# Recognizing a Nitroreductase-Family Surface with a Minibinder

A site that mixes oily and charged groups poses a double problem: a binder must cover the hydrocarbon while compensating any polar group it strips of water. The target here, a nitroreductase/quinone reductase family protein from Actinophytocola sp., presents leucines and tryptophans alongside arginine-bearing loops. The binder is a 93-residue minibinder.

Target sequence: MSRGRLSLVGLAGLPSLRLVTTGRRSGLLRTNDLLYTPYGDRYVVIGSGWGRPNHPAWTLNLTANPHATVIVRGRSVPVVARRVGGPELADVWALAVRNWPAYVLERRLADREFRIFVLSERD

Starting binder: DLVSEFLSQLSSKEKKELKKSFRKILDKFSGDDDDDDDDDNGYYSPSFMMAIMEEFKKILGPPDSKFARILKNAPPPEQMQIWQLAALIILSE

A model of the two together, with the target as the first chain:
Amino acid sequence: MSRGRLSLVGLAGLPSLRLVTTGRRSGLLRTNDLLYTPYGDRYVVIGSGWGRPNHPAWTLNLTANPHATVIVRGRSVPVVARRVGGPELADVWALAVRNWPAYVLERRLADREFRIFVLSERD
Amino acid sequence: DLVSEFLSQLSSKEKKELKKSFRKILDKFSGDDDDDDDDDNGYYSPSFMMAIMEEFKKILGPPDSKFARILKNAPPPEQMQIWQLAALIILSE
């Protein structure tokens, strides 16, 4: 899979990145093309799964190993993931929905809470 | 707006047919969350988006028809947004 050129979200002009996680079972590097929400100098990613009922595997990978890489605008950026919870969750969700209102439809379709992560650049 | 215009050009029969097809696609791509060996697993996977686009093409007919007319009113960067949001609305109804 070719980086960047196969990201259909990037072609539509939405903010998108390629997330590289470590498979929690295999230990192999796994890639996923995701929307992100800008959050200061950080990236918010949401495990919405296009409204599918199962959590995306990358959310489990990040839970097991929060060290990951983001490829955005052709740059490879090492990041550390932090799971969003508590009072911050409502604020981050509201920000994400403001940027992409379709998350509300996806939430209804999936009928589950989404796992949300803030990705912060290392070094 | 372009998503409303797009949806208004689909009949109720076409929307129902699309909803059935999209549910099958969701089932196909709703893999086991404990399985981490599929690089297409994700919200915006190219395989998933291609499947959605192909169902729109089947219902709307050849490129010189309803499908072509809808797309020519949208700038290229927004065409994926139109497809995705339209599909989500159809699924949610």
């Amino acid at each position: 899979m070719s980086r960047g050129r196969l990201s259909l979200v990037g072609l539509a002009g939405l903010p998108s990145l390629r997330l590289v996680t470590t498979g929690r079972r295999s230990g192999l590097l796994r890639t996923n093309d995701l929307l992100y929400t800008p959050y200061g100098d950080r990236y918010v990613v949401i495990g919405s799964g296009w409204g599918r009922p199962n959590h995306p595997a990358w959310t489990l990978n990040l839970t097991a190993n929060p060290h990951a890489t983001v490829i955005v605008r052709g740059r490879s950026v090492p990041v550390v993931a932090r799971r969003v919870g508590g009072p911050e969750l409502a604020d981050v969700w509201a920000l994400a929905v403001r940027n992409w209102p379709a998350y509300v439809l996806e939430r209804r379709l999936a009928d589950r809470e989404f796992r949300i992560f803030v990705l912060s650049e290392r070094d | 707006d372009l998503v409303s215009e797009f949806l208004s050009q689909l009949s109720s029969k076409e929307k129902k047919e699309l909803k059935k097809s999209f549910r099958k696609i969701l089932d196909k791509f709703s893999g086991d969350d404990d399985d981490d060996d599929d690089d297409d697993n994700g919200y915006y996977s190219p395989s998933f988006m291609m499947a959605i686009m192909e169902e729109f093409k089947k219902i709307l007919g050849p490129p010189d028809s309803k499908f072509a007319r809808i797309l020519k009113n949208a700038p290229p960067p927004e065409q994926m947004q139109i497809w995705q949001l339209a599909a989500l609305i159809i699924l949610s109804e």

All structures and binding outcomes here are computed predictions, not measurements. Each round makes replacements in the incumbent, the best design so far, and is judged against it.

## 1. D40G and P75S

Following D40G and P75S, the complex shows greatly improved predicted binding. Neither binder loop position had a steady target contact; now Gly40 grazes target Thr31, while Ser75 still has none. The pose shifts, and binder Tyr44 gains a hydrogen bond to target Trp50. Glycine's flexibility may help the loop settle, though the replacements are not tested separately. Both carry forward.

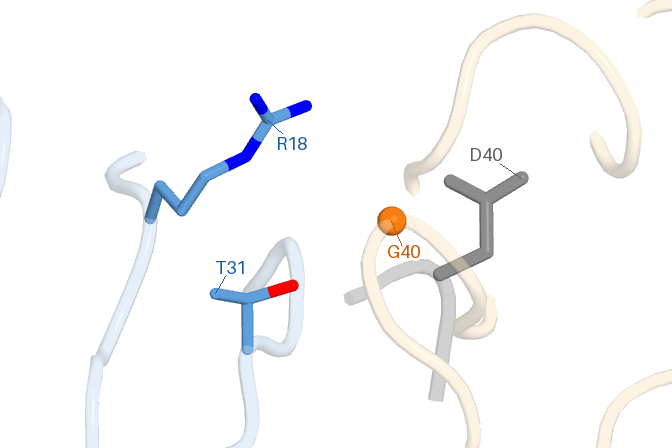
D40G near target Arg18 and Thr31, with the old binder overlaid on the new pose (old side chain gray, new orange, target blue). These views use one predicted model apiece and draw its polar contacts as dashes; the discussion ignores those that don't recur across predictions.

## 2. E14Q, L26A and Y43F

With E14Q, L26A and Y43F, predicted affinity goes up. Binder Ala26 keeps leucine's packing against target Trp50 and Arg52, and binder Phe43 keeps tyrosine's against target Gly49, Trp50 and Arg52, suggesting that the hydroxyl is dispensable. Binder position 14 stays outside the interface. In a shifted pose, binder Asp35 and Asp37 gain contacts with target Arg25 and Gly23, respectively. No single replacement can be credited, and all three join the incumbent.

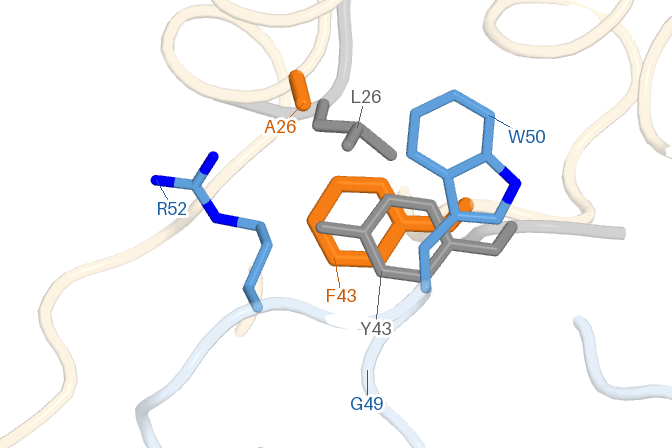
Y43F and L26A beside target Gly49, Trp50 and Arg52.

## 3. I52V and A87Y

For I52V and A87Y, the predicted outcome is a large loss of affinity. Both original binder residues rest on target Trp50. The shorter Val52 loses that contact, while Tyr87 keeps it with a much bulkier group. A gap at one position and crowding at the other could explain why the pose moves. Neither is kept.

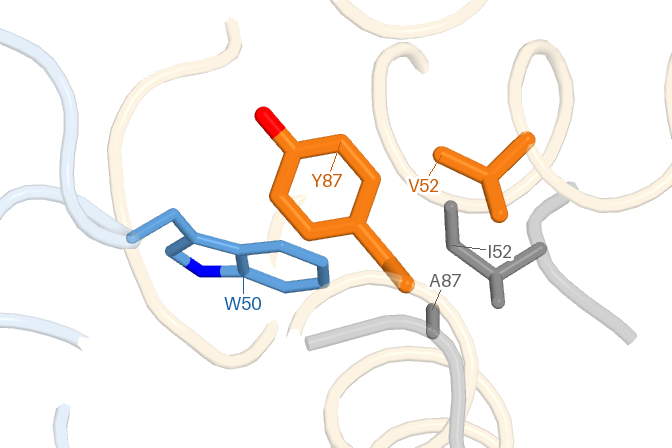
A87Y and I52V around target Trp50.

## 4. D36Y and L91R

Upon D36Y and L91R, the complex is predicted to form far less readily. Binder Leu91 packed against target Trp50 and Leu109; arginine keeps Leu109 and hydrogen-bonds to its backbone, but leaves the tryptophan. Binder position 36, previously marginal, gains a backbone hydrogen bond to target Arg30, yet neighboring binder Asp35 and Asp37 lose contacts as the pose shifts. The new bonds apparently cannot repay these losses, and the incumbent stands.

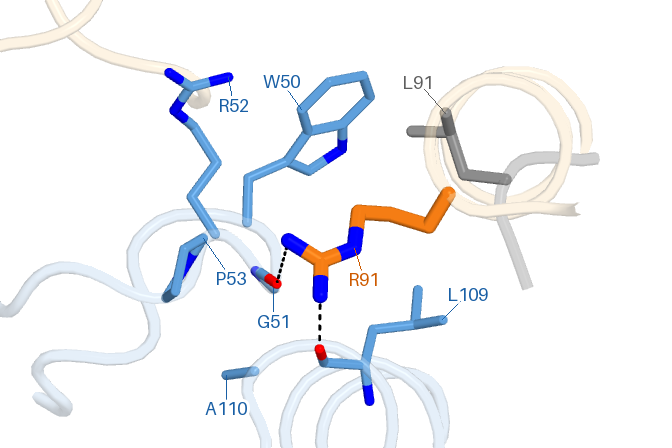
L91R among target Trp50, Arg52 and Leu109.

## 5. D37E and F48M

The binder bearing D37E and F48M is expected to hold the target far more weakly than the incumbent, and is dropped. Binder Asp37 had hydrogen-bonded to the backbone of target Arg24, Arg25 and Ser26 and paired with target Arg30, a classic cradle for a carboxylate. Binder Phe48 lay against target Trp50. The variant cannot be placed reliably, so its contacts are unknown.

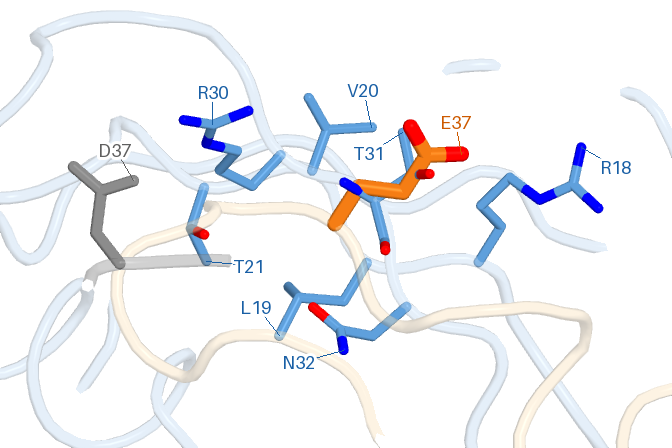
D37E overlaid on the earlier pose, near target Thr21, Arg30 and Asn32.

## 6. D37E, F43M and I82V

With D37E, F43M and I82V, predicted affinity is diminished versus the incumbent. Binder Met43 retains phenylalanine's partners, and position 82 has no steady contact before or after. Binder Glu37 keeps the salt bridge to target Arg30 but loses aspartate's hydrogen bonds in a shifted pose. Charge alone seems insufficient, perhaps because the extra methylene misplaces the carboxylate. The incumbent stays.

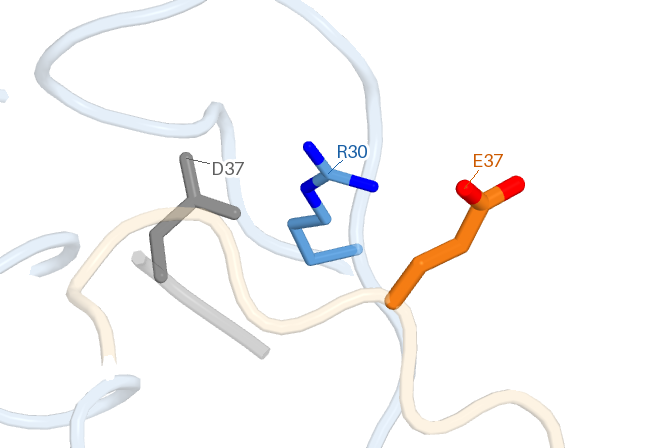
D37E beside target Arg30, with the old binder overlaid on the new pose.

## 7. P46M and L85A

Following P46M and L85A, the complex shows severely impaired predicted binding. Binder position 46 trades a glancing contact with target Asp33 for packing on target Leu11. Binder Ala85 brushes target Leu105 but gives up leucine's light contacts with target Trp100 and Ala102. The pose shifts and binder Ala26 and Asp27 release target Arg52, which may outweigh the new packing. Both replacements are discarded.

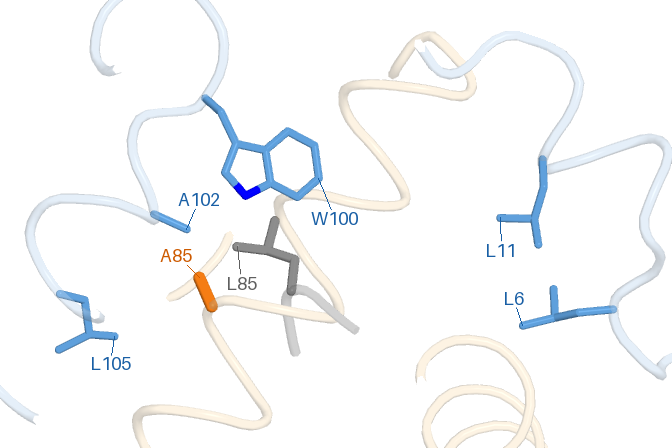
L85A near target Trp100, Ala102 and Leu105.

## 8. D27I and Q84I

With D27I and Q84I, computed affinity goes down. Binder Ile27 only skims target Arg52, where aspartate formed a salt bridge. Binder Ile84 rests on target Trp100, giving up glutamine's packing and hydrogen bond with target Trp50. Hydrocarbon side chains can reproduce neither polar interaction, which plausibly explains the decline. The incumbent remains.

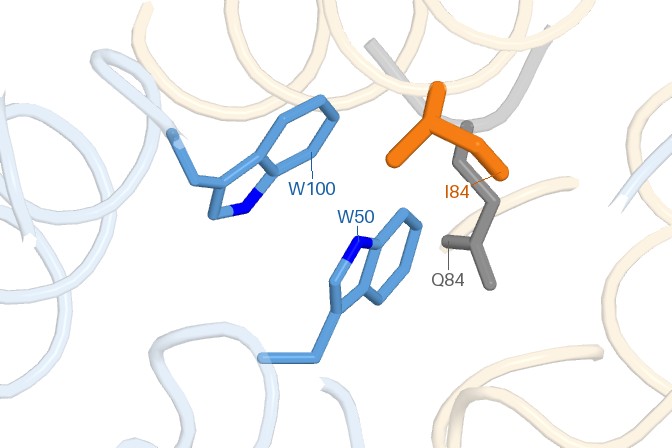
Q84I with target Trp50 and Trp100.

## 9. D33E, D37S and F43Y

For D33E, D37S and F43Y, the predicted outcome is a loss of affinity. Binder position 33, formerly unengaged, gains contacts in a shifted pose, including a salt bridge to target Arg115. Binder Tyr43 packs as phenylalanine did. However, the short, neutral binder Ser37 merely grazes target Arg30, and losing the aspartate network probably outweighs the gains. None carries forward.

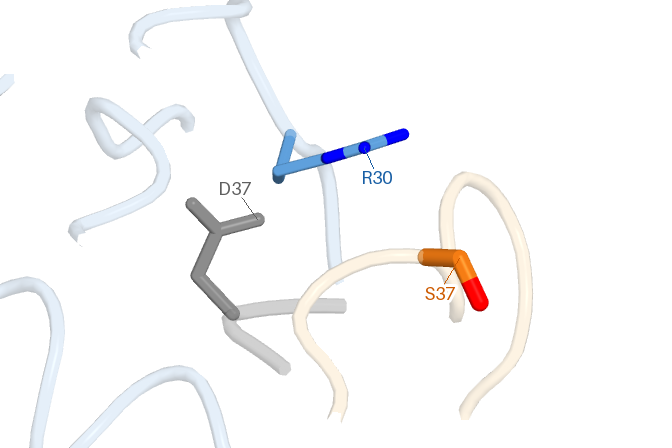
D37S near target Arg30, with the old binder overlaid on the new pose.

## 10. Q81N and Q84A

Upon Q81N and Q84A, the modelled complex forms less readily. Binder Gln81 hydrogen-bonded to the backbone of target Leu14, and binder Gln84 to target Trp50. Both replacements lean on target Trp100 instead. Asparagine may be too short for the first bond, and alanine has no polar side chain for the second. The pair is set aside.

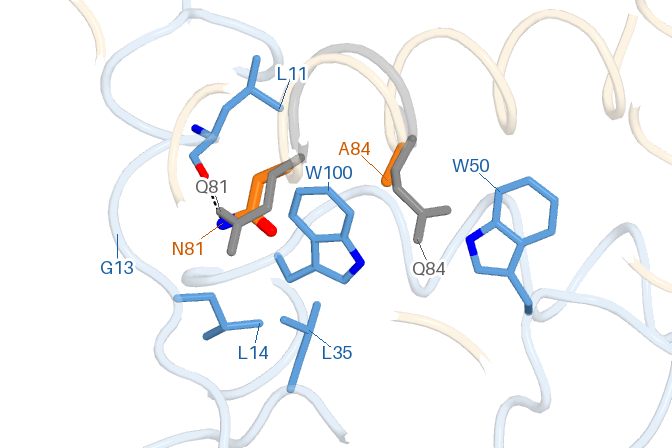
Q81N and Q84A among target Leu14, Trp50 and Trp100.

## 11. D37M and L85I

The binder bearing D37M and L85I is predicted to stick far less well than the incumbent. Binder Ile85 turns a light touch on target Trp100 into packing, but binder Met37 finds no steady partner. Removing the carboxylate from the target's arginine-rich loop is the likelier cause, despite new contacts elsewhere. The incumbent holds.

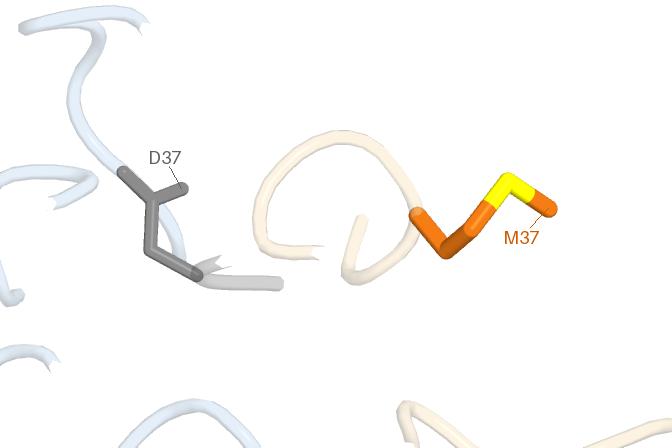
D37M, with the old binder overlaid on the new pose and no target residue close enough to draw.

## 12. A26P, L85I and I89K

Under A26P, L85I and I89K, computed affinity falls below the incumbent's. Binder Pro26 keeps alanine's partners, while binder Ile85 and Lys89 firm up light contacts with target Trp100 and Leu105, respectively. These local changes do not explain the decline. The cost may be indirect, since the unchanged binder Asp37 loses hydrogen bonds to the backbone of target Arg24 and Arg25. The variant is dropped.

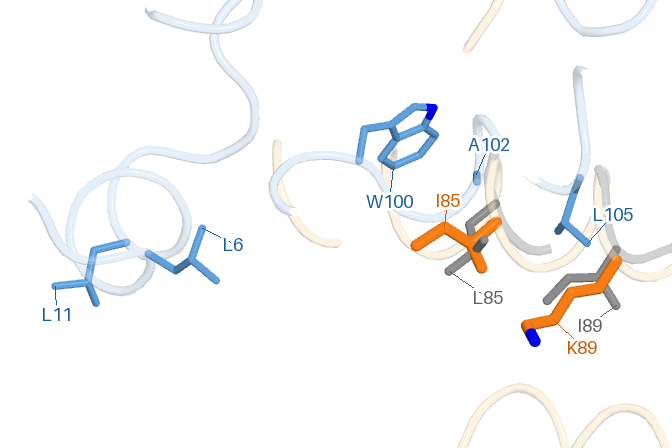
L85I and I89K near target Trp100 and Leu105.

## 13. D37Y and Q81R

Following D37Y and Q81R, the complex shows impaired predicted binding. Binder Arg81 preserves glutamine's contacts with target Leu14 and adds packing on target Leu11. Binder Tyr37, bulky and uncharged, only brushes target Arg30, and binder Asp38 loses its salt bridge to that arginine. Disruption of the acidic loop again seems decisive, and neither replacement is kept.

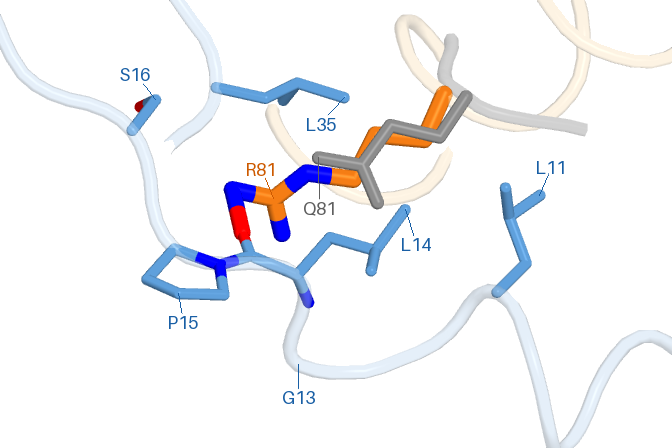
Q81R beside target Leu11, Gly13 and Leu14.

## 14. D39K and L88N

With D39K and L88N, predicted affinity drops sharply. Binder Asp39 hydrogen-bonded to target Asn32 and the backbone of target Ala57 and Trp58, at a helix start where a negative charge is generally welcome. Binder Leu88 packed against target Trp50 and Glu106. In the shifted pose, neither replacement makes steady contact. Charge reversal, lost packing or both could be responsible. The incumbent stands.

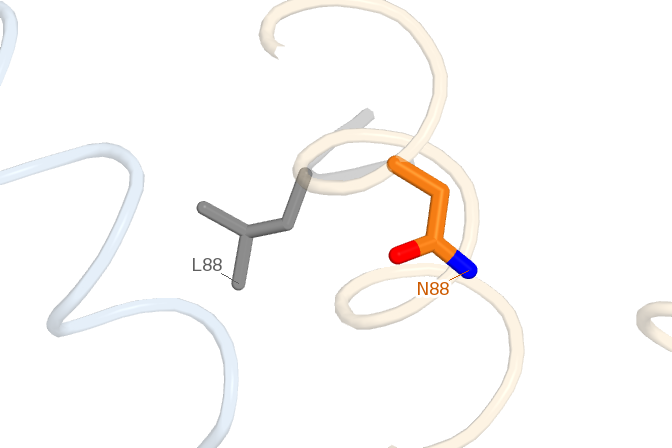
L88N, with the old binder overlaid on the new pose and no target residue within drawing range.

## 15. Y44K, A87I and L88Y

For Y44K, A87I and L88Y, the predicted outcome is a steep loss of affinity. All three original binder residues lie against target Trp50, and binder Tyr44 also hydrogen-bonds to target Trp100 and Glu106. Removing that ring while enlarging the other two side chains may spoil the fit, but no dependable pose emerges to confirm this. All are discarded.

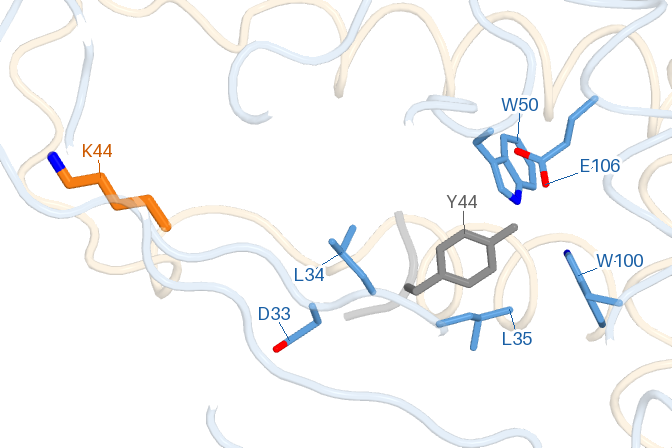
Y44K overlaid on the earlier pose, near target Leu35, Trp50, Trp100 and Glu106.

## 16. M80L and Q84S

Upon M80L and Q84S, the complex is predicted to form more readily. Binder position 80 has no steady contact either way. Binder Ser84 sheds glutamine's packing but keeps the hydrogen bond to target Trp50, which isoleucine and alanine both lacked, suggesting that polarity matters more than bulk here. Elsewhere, binder Asp35 gains a salt bridge to target Arg30, and binder Asp36 pairs with target Arg24 and Arg25. The replacements share the credit and enter the incumbent together.

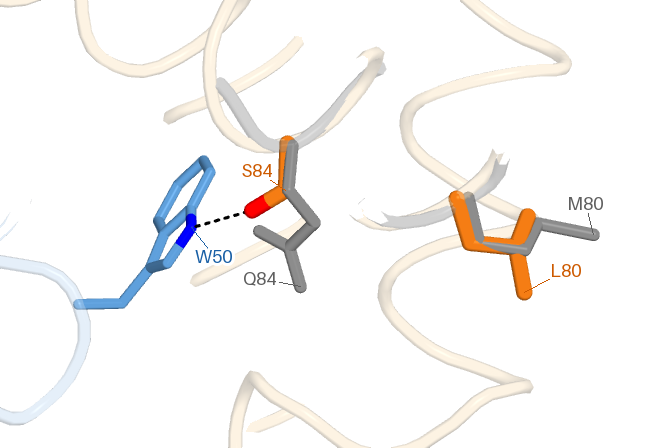
Q84S and M80L with target Trp50.

## 17. K72S and P77H

The binder bearing K72S and P77H is expected to stick about as well as the incumbent. Neither binder position had a steady contact. Ser72 still has none, and His77 only skims target Gly13, Leu14 and Ser16. Such peripheral contact apparently adds little, and the incumbent is retained.

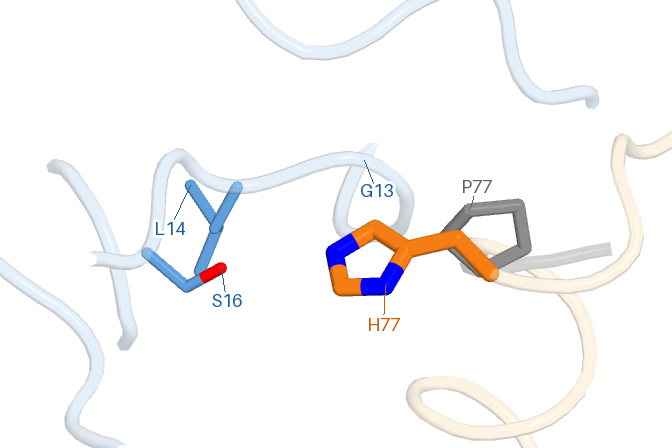
P77H near target Gly13, Leu14 and Ser16.

## 18. A26V and I89E

With A26V and I89E, predicted affinity is greatly diminished versus the incumbent. Binder Val26 still packs against target Trp50 and Arg52. Binder Glu89 keeps contact with target Leu105 and adds a salt bridge to target Arg108. Yet the pose shifts, breaking the salt bridges of binder Asp27 and Asp36, apparently a poor exchange. Neither replacement survives.

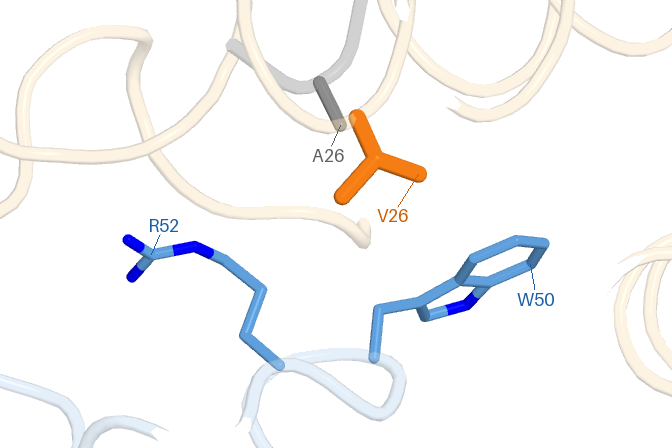
A26V against target Trp50 and Arg52.

## 19. S65E and I89E

Following S65E and I89E, the complex shows strongly impaired predicted binding. Binder position 65 remains unengaged, and binder Glu89 rests on target Leu105 as isoleucine did, so local contacts offer no explanation. Binder Asp37, however, loses hydrogen bonds to the backbone of target Arg24 and Arg25. Glu89 is suspect because it also appears in the previous round, although it is never tested alone. The incumbent stays.

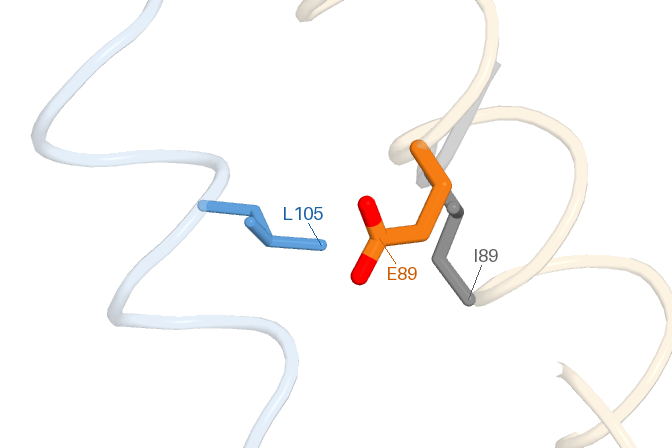
I89E beside target Leu105.

## What the target wants from a binder

The best design carries D40G, P75S, E14Q, L26A, Y43F, M80L and Q84S from rounds 1, 2 and 16. Its interface is confidently modelled, and its predicted binding is far better than the starting binder's.

Final binder: DLVSEFLSQLSSKQKKELKKSFRKIADKFSGDDDDDDDDGNGFYSPSFMMAIMEEFKKILGPPDSKFARILKNASPPEQLQIWSLAALIILSE

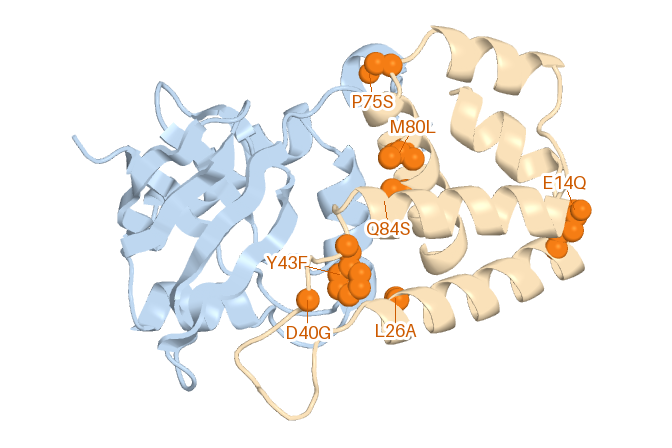
The final complex, with the target pale blue, the binder pale orange and side chains that differ from the start as orange spheres.

The predictions favor an acidic binder loop facing target Arg24, Arg25 and Arg30. Binder Asp37 appears to supply both the charge and the length needed to engage the target backbone, since every variant with glutamate, serine, methionine or tyrosine there fares worse. Binder Asp39 provides a second polar anchor, with a flexible Gly40 beside it, while binder Asp27 pairs with target Arg52.

They also favor a snug, largely nonpolar enclosure for target Trp50. The binder builds it from aromatic Phe43, Tyr44 and Phe48, aliphatic Ile52, Leu88 and Leu91, and small Ala26 and Ala87. Binder Ser84 adds a hydrogen bond to that tryptophan, binder Gln81 reaches the backbone of target Leu14, and binder Ile89 covers target Leu105.

Because replacements come in groups, the cautions are inferences. The predictions disfavor removing the loop's anchoring aspartates, enlarging binder position 87, making position 84 nonpolar, or introducing polar or charged groups at positions 88, 89 and 91. A new contact seldom improves predicted binding when established anchors are lost along the way.